The surface this binder covered was a patch of two short helical stretches and their neighbouring loops, where hydrophobic side chains lay among acidic ones. It belonged to a Hint domain-containing protein from Sulfitobacter, and the binder was a nanobody. Every structure and binding outcome I describe was computed, not measured.

The target sequence, possibly one domain of the protein: MKREAFIKLCGETLYHVSAATNENQIAARGLMSAAALAAQADIEPADIALRKHRIIIDGTATLNHQLPLLKGRARTASFLEGHSLKTWAMQLDQRVFLGTATKLDALKGSFELPTTVFALDSGLVFDAFVDDLYLSPINSGNADRLPALRGDWIYVPARSSVQDFRTNRQKRGLVKNRDTVREISLTCAIPPEVLKSLRV

The starting nanobody, numbered sequentially rather than by an antibody scheme: QVQLVESGGGLVQPRGSLRLSCAASGFTSSIYAMSWYRQAPGKEREMVSTIVIGPDLTNYSDSVKGRFTISRDNAKNTVYLHMNSLKPEDTAVYYCNAHTRRDSPWGQGTQVTVSS

Here is the predicted structure of the unmutated complex.
Amino acid sequence: MKREAFIKLCGETLYHVSAATNENQIAARGLMSAAALAAQADIEPADIALRKHRIIIDGTATLNHQLPLLKGRARTASFLEGHSLKTWAMQLDQRVFLGTATKLDALKGSFELPTTVFALDSGLVFDAFVDDLYLSPINSGNADRLPALRGDWIYVPARSSVQDFRTNRQKRGLVKNRDTVREISLTCAIPPEVLKSLRV
Amino acid sequence: QVQLVESGGGLVQPRGSLRLSCAASGFTSSIYAMSWYRQAPGKEREMVSTIVIGPDLTNYSDSVKGRFTISRDNAKNTVYLHMNSLKPEDTAVYYCNAHTRRDSPWGQGTQVTVSS
């Protein structure tokens, strides 16, 4: 899609929500996926998957738990195409997640801890990262909220047309509010000097 | 794998000018940003300037703002650092750093020496 269509779908500002204890490491290291943070500490991605508790990497980076995948795990697994619950958890750990303004309060509440929020210009994020930027019509982790099928296909490339995003929703029975974006994700990091330039 | 080659360093008098170049090759994925860092003997490597490639958004450290300019060649994965009004404290090895999808490779560095 074009830049202006992305902004219309996702809003003018995107938000990354993290534990407040992560503010300094994010300023120093940028926005990194859980898997990338683990890899820098020589921890295998499989060893952090389906974590019941928050993990502190190198004494500096807190990874949030994955309890929503574990609650109702049989139901959640039954909605997965092409994945086990573990391989799905590992897929989520490869991504940097961003939210829209309408999802910000829900994202903050999911931490059960004090949070920090990084507000980013959505147009600049698109300009810098369009080839690694994805829109999802459904949340990745909580099937109890929206009991619908999930798989790799929920991550629609930002270069895809608006119609491709709407078609993705329709194929999965998500017919209300055809332009609703539930999640935004990156398959790459945002380096600290780039993050500084994108903040609003 | 991306390889970075810096050039354009040398010996220059105070208040002189230099242009550094960093050419990226070994294309495998898009470069999102390119940065210049410098390291003086006995000091930590510090950021000098960054360009975010998509929006061509630039930033500078306070120590070089107004004296240095980062730019890129539209046709190439090449960035330049135009250094003006050079001071002895600008003496350092200057490194190019690129950010790709998977890694952030460094160049070998080029020496800039501003004579006293």

At the start, the binder's S35, Y37, T50 and H99 surrounded target E193. In CDR2, V52 and L57 rested against target V194 and L124, while Y32 in CDR1 and R101 in CDR3 both reached target D132. Each variant was built on the best design so far, which I call the parent sequence.

After S35->W/R101->L, the binder was predicted to hold the target far more loosely than the parent sequence did. S35 had hydrogen-bonded to target E193, and R101 had formed a salt bridge with target D132. No reliable pose emerged, so I could only infer that greasy side chains suited those acids poorly.

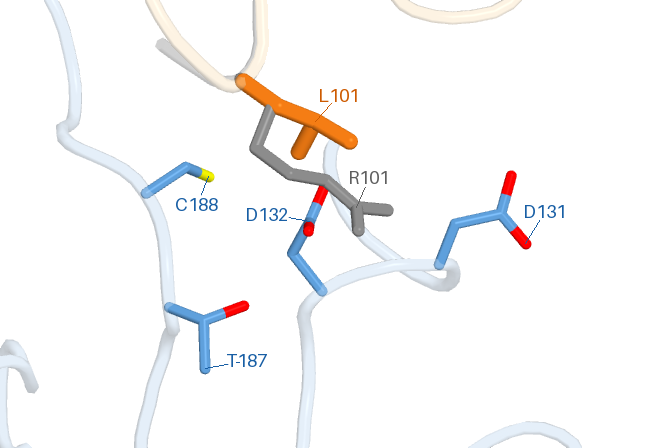
R101->L is overlaid on the parent pose near target D132 and C188, with the old side chain gray, the new one orange and target residues blue. Throughout, dashed lines are the polar contacts of just the one model drawn; the discussion ignores those that don't recur across predictions.

As long as S35->W/R101->M was included, the binder was expected to fall far short of the parent sequence. Methionine, though more flexible than leucine, still offered target D132 no charge. Both variants also carried the bulky tryptophan, so neither position could be blamed alone.

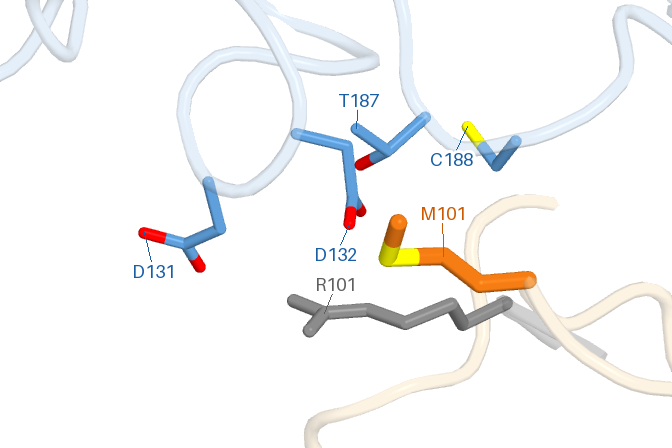
R101->M is overlaid on the parent pose near target D131, D132, T187 and C188.

The S30->Y/L57->Y form gripped the target far less tightly in the model. S30 in CDR1 had only grazed target D131, whereas L57 had leaned on target L124. A ring may have fitted badly where leucine sat, but the variant had no dependable pose to check.

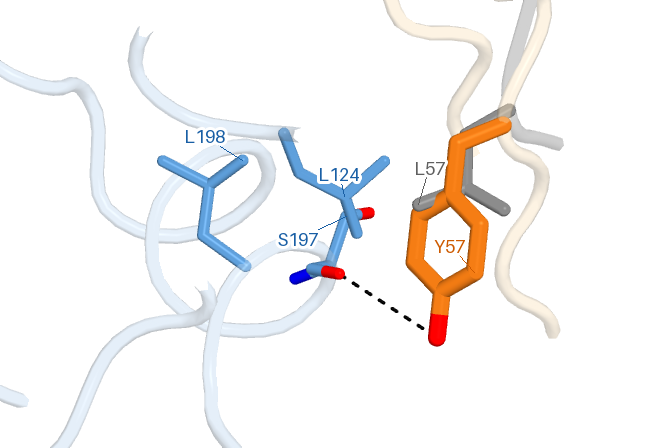
L57->Y is shown with target L124, S197 and L198.

With G54->R/R101->K, the modelled binder appeared to bind more tightly, and this became the parent sequence. In CDR2, glycine had merely brushed target D127 and A128. Arginine hydrogen-bonded to their backbones and formed a salt bridge with target D131, despite the like charge of target R159 nearby. Lysine kept the bridge to target D132 while trading contact with C188 for T187, and binder P55 lost its contact with target A128. The added polar bonds were a plausible explanation, although the edits were never separated.

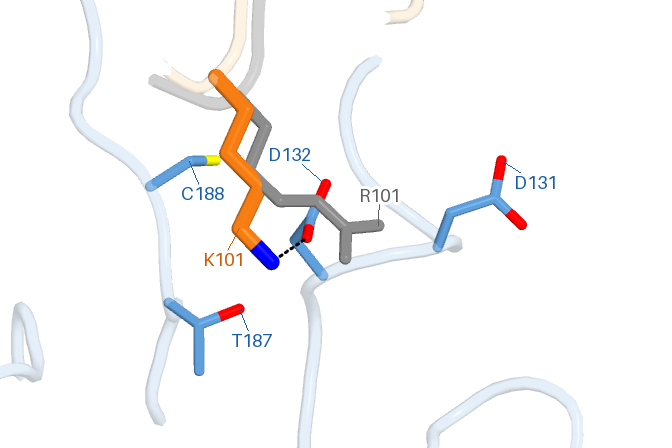
R101->K is shown with target D131, D132, T187 and C188.

With R54->K/L57->I, predicted binding came out far weaker than for the parent sequence. Both edits looked conservative, yet the binder could no longer be placed with confidence. Lysine may have missed arginine's multiple bonds around target D127, A128 and D131, or isoleucine's earlier branch may have sat awkwardly against target L124 and S197.

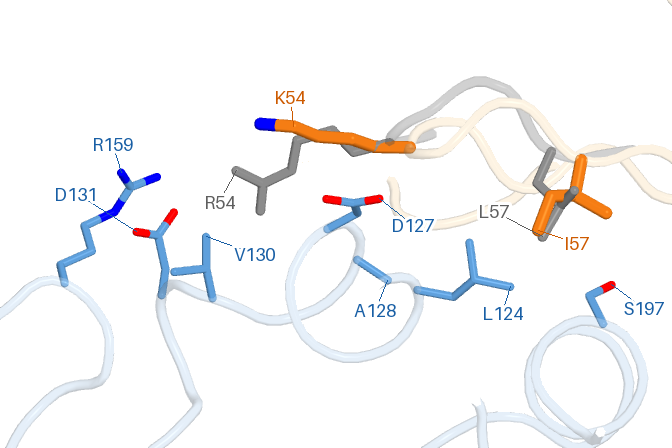
R54->K/L57->I is shown with target L124, D127, A128, D131, R159 and S197.

After R102->Y, the binder was predicted to hold on more tightly than the parent sequence, and the edit was carried forward. Neither side chain at this CDR3 position made a lasting contact with the target, so the contacts did not explain the gain.

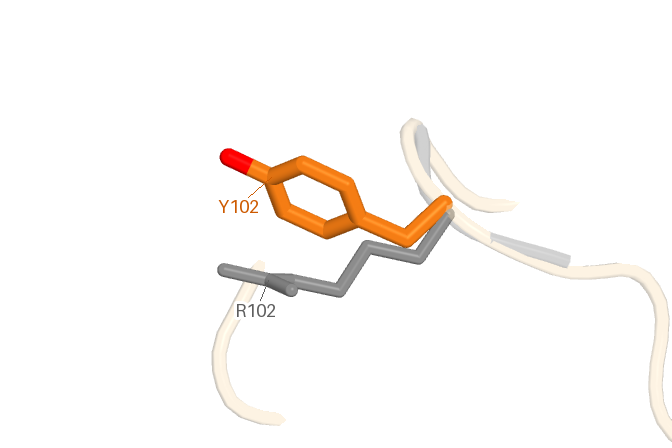
R102->Y is shown with no target residue close enough to draw.

As long as R54->G/K101->R was included, the binder was expected to underperform the parent sequence. This reversal gave up the salt bridge to target D131 and the hydrogen bonds to target T187 and the D127 backbone. R101 still paired with target D132, and binder P55 settled against target D127 and A128, but that apparently did not make up the loss.

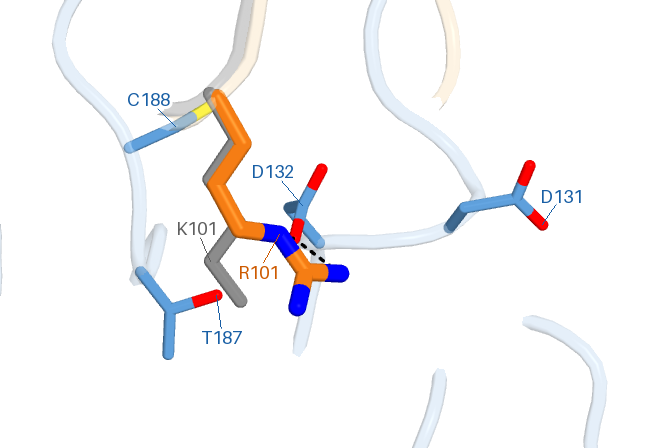
K101->R is shown with target D131, D132, T187 and C188.

The Y32->F/T58->A form gripped more tightly in the model and became the parent sequence. Without its hydroxyl, the ring at 32 lost a hydrogen bond to target D132, but it stayed against target F129 and C188 and added P191. Position 58 in CDR2 only skimmed target S197, before and after. Elsewhere, binder N59 and the Y60 backbone gained contacts with target K196, and K101 reached target C188. A plain ring may have suited that hydrophobic patch, or alanine may have let its neighbours settle closer.

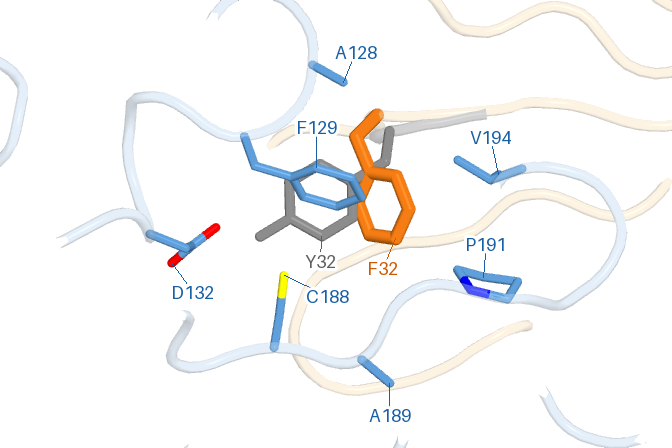
Y32->F is shown with target F129, D132, C188, P191 and V194.

With S35->R/T50->S, the modelled binder appeared to bind far less tightly than the parent sequence. S35 had been in light contact with target E193, and T50 had pressed against it. You might have expected arginine to welcome a glutamate, but no trustworthy pose formed. Perhaps it lacked room, or threonine's methyl group was missed.

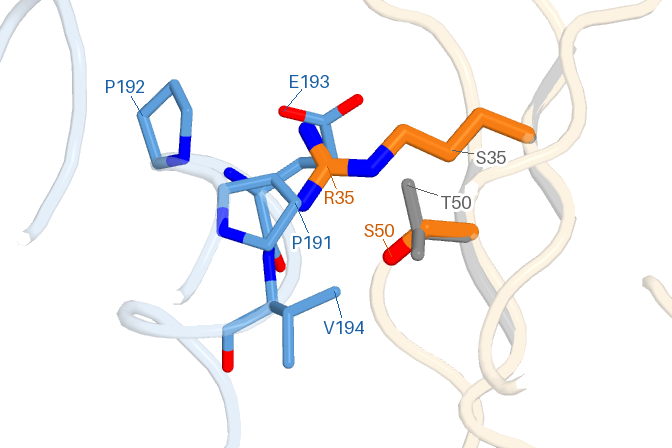
S35->R/T50->S is overlaid on the parent pose near target P191, P192, E193 and V194.

With S35->V/R54->N, computed binding came out far weaker than for the parent sequence. Valine put a branched, nonpolar group beside target E193, and short, neutral asparagine could not replace the salt bridge to target D131. Either could have contributed, and the uncertain pose left that open.

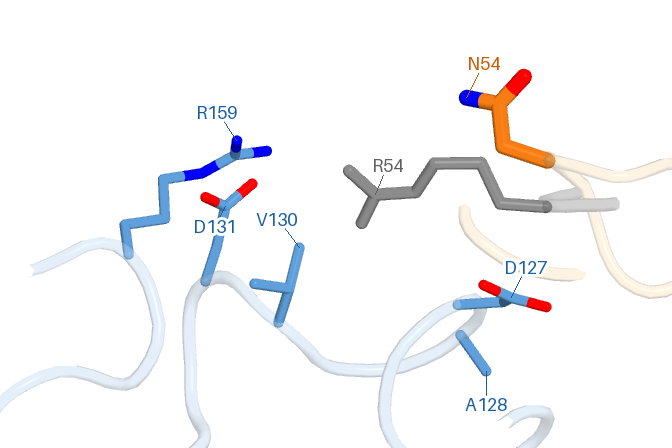
R54->N is shown with target D127, A128, V130, D131 and R159.

After F32->R/N59->Y, the binder was predicted to hold on far more loosely than the parent sequence, with no settled pose. F32 had nestled among target F129, C188 and P191, probably a poor home for a charge. N59 in CDR2 had hydrogen-bonded to target S197 and the E193 backbone, a geometry tyrosine was unlikely to copy.

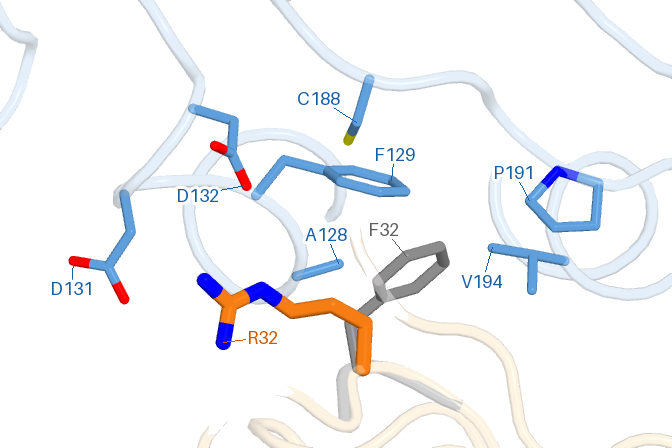
F32->R is overlaid on the parent pose near target F129, D132, C188 and P191.

As long as S35->H/H99->Y was included, the binder was expected to trail the parent sequence by a wide margin. H99 in CDR3 had lain against target P191 and hydrogen-bonded to target E193. Both edits added bulk around that glutamate, so I suspected crowding, though no firm pose confirmed it.

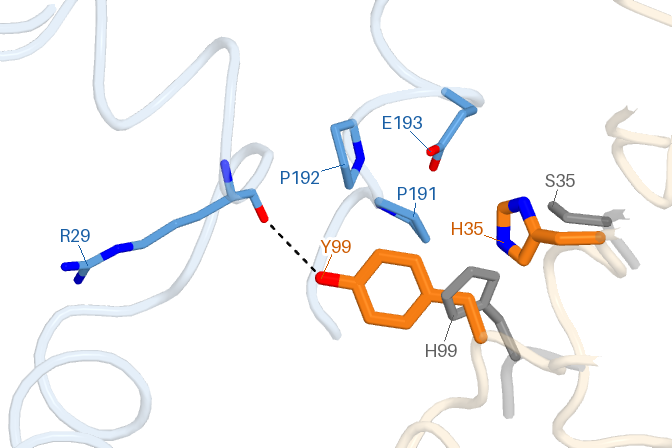
S35->H/H99->Y is shown with target R29, P191, P192 and E193.

The R54->A/L57->F form gripped far less tightly than the parent sequence in the model, and its placement was unreliable. Alanine removed the charge that had paired with target D131, while phenylalanine brought a rigid ring to where leucine had met target L124 and S197. Designs with glycine at 54 had still docked, so the lost salt bridge alone seemed an incomplete explanation.

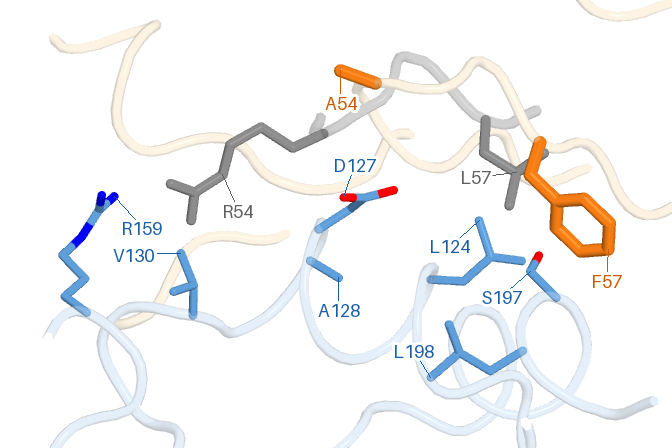
R54->A/L57->F is shown with target L124, D127, A128, R159 and S197.

With P55->R/K101->L, the modelled binder appeared to bind far less tightly than the parent sequence and found no convincing pose. Leucine could supply neither lysine's salt bridge to target D132 nor its hydrogen bond to target T187. Replacing proline may also have loosened CDR2 and put a charge beside target L124.

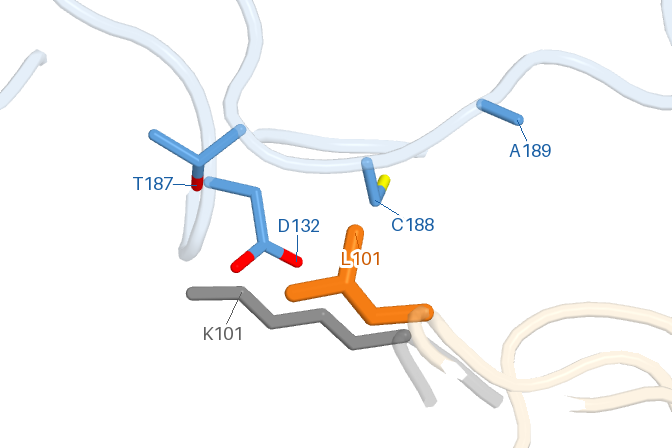
K101->L is overlaid on the parent pose near target D132, T187, C188 and A189.

With A58->L, predicted binding came out weaker than for the parent sequence. Alanine had grazed target S197, and leucine found no consistent partner. Binder S35 gained packing against target E193, but P55 lost target L124, and N59 lost both its contact with target K196 and its hydrogen bond to the E193 backbone. The larger side chain seemed to act indirectly, by shifting CDR2.

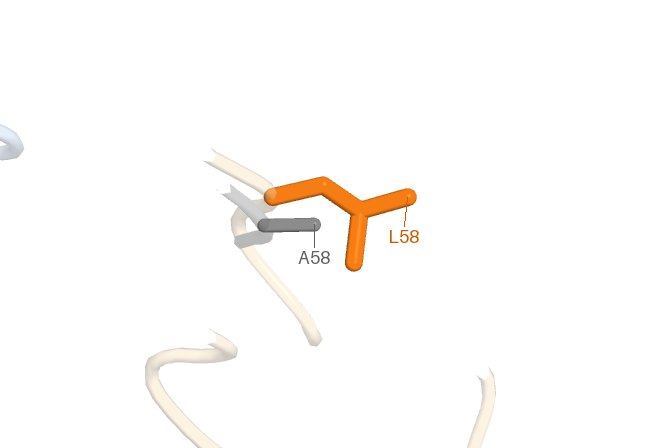
A58->L is shown with no target residue close enough to draw.

The best design overall therefore carried Y32->F/G54->R/T58->A/R101->K/R102->Y. It was predicted to bind far better than the start, through a confidently modelled interface.

Its sequence: QVQLVESGGGLVQPRGSLRLSCAASGFTSSIFAMSWYRQAPGKEREMVSTIVIRPDLANYSDSVKGRFTISRDNAKNTVYLHMNSLKPEDTAVYYCNAHTKYDSPWGQGTQVTVSS

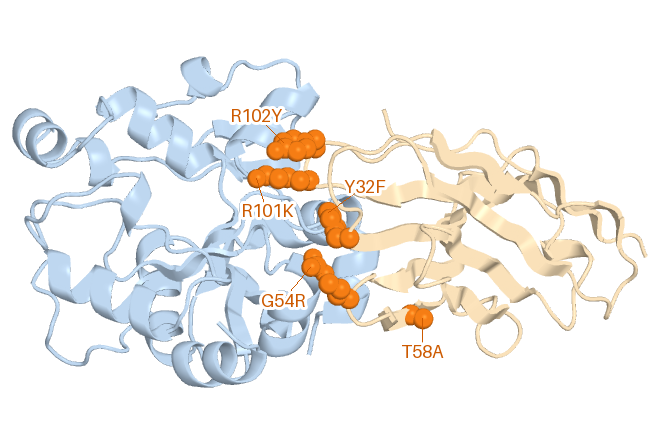
The final complex is shown with the target pale blue, the binder pale orange and side chains that differ from the start as orange spheres.

So what did this target want? The predictions favored positive charges facing its aspartates, with binder R54 at target D131 and binder K101 at target D132. They favored phenylalanine at 32 against target F129, C188 and P191, with binder V52, P55 and L57 covering target V194 and L124. Binder Y37, T50 and H99 held target E193, while N59 and the Y60 backbone bonded along the same helix. Alanine was preferred to leucine at 58, and tyrosine to arginine at 102.

The predictions disfavored variants that enlarged S35, replaced L57, put a charge at 32, or gave up arginine at 54 or the positive charge at 101. Those edits all came in pairs, so I took each as a caution rather than a rule for one residue.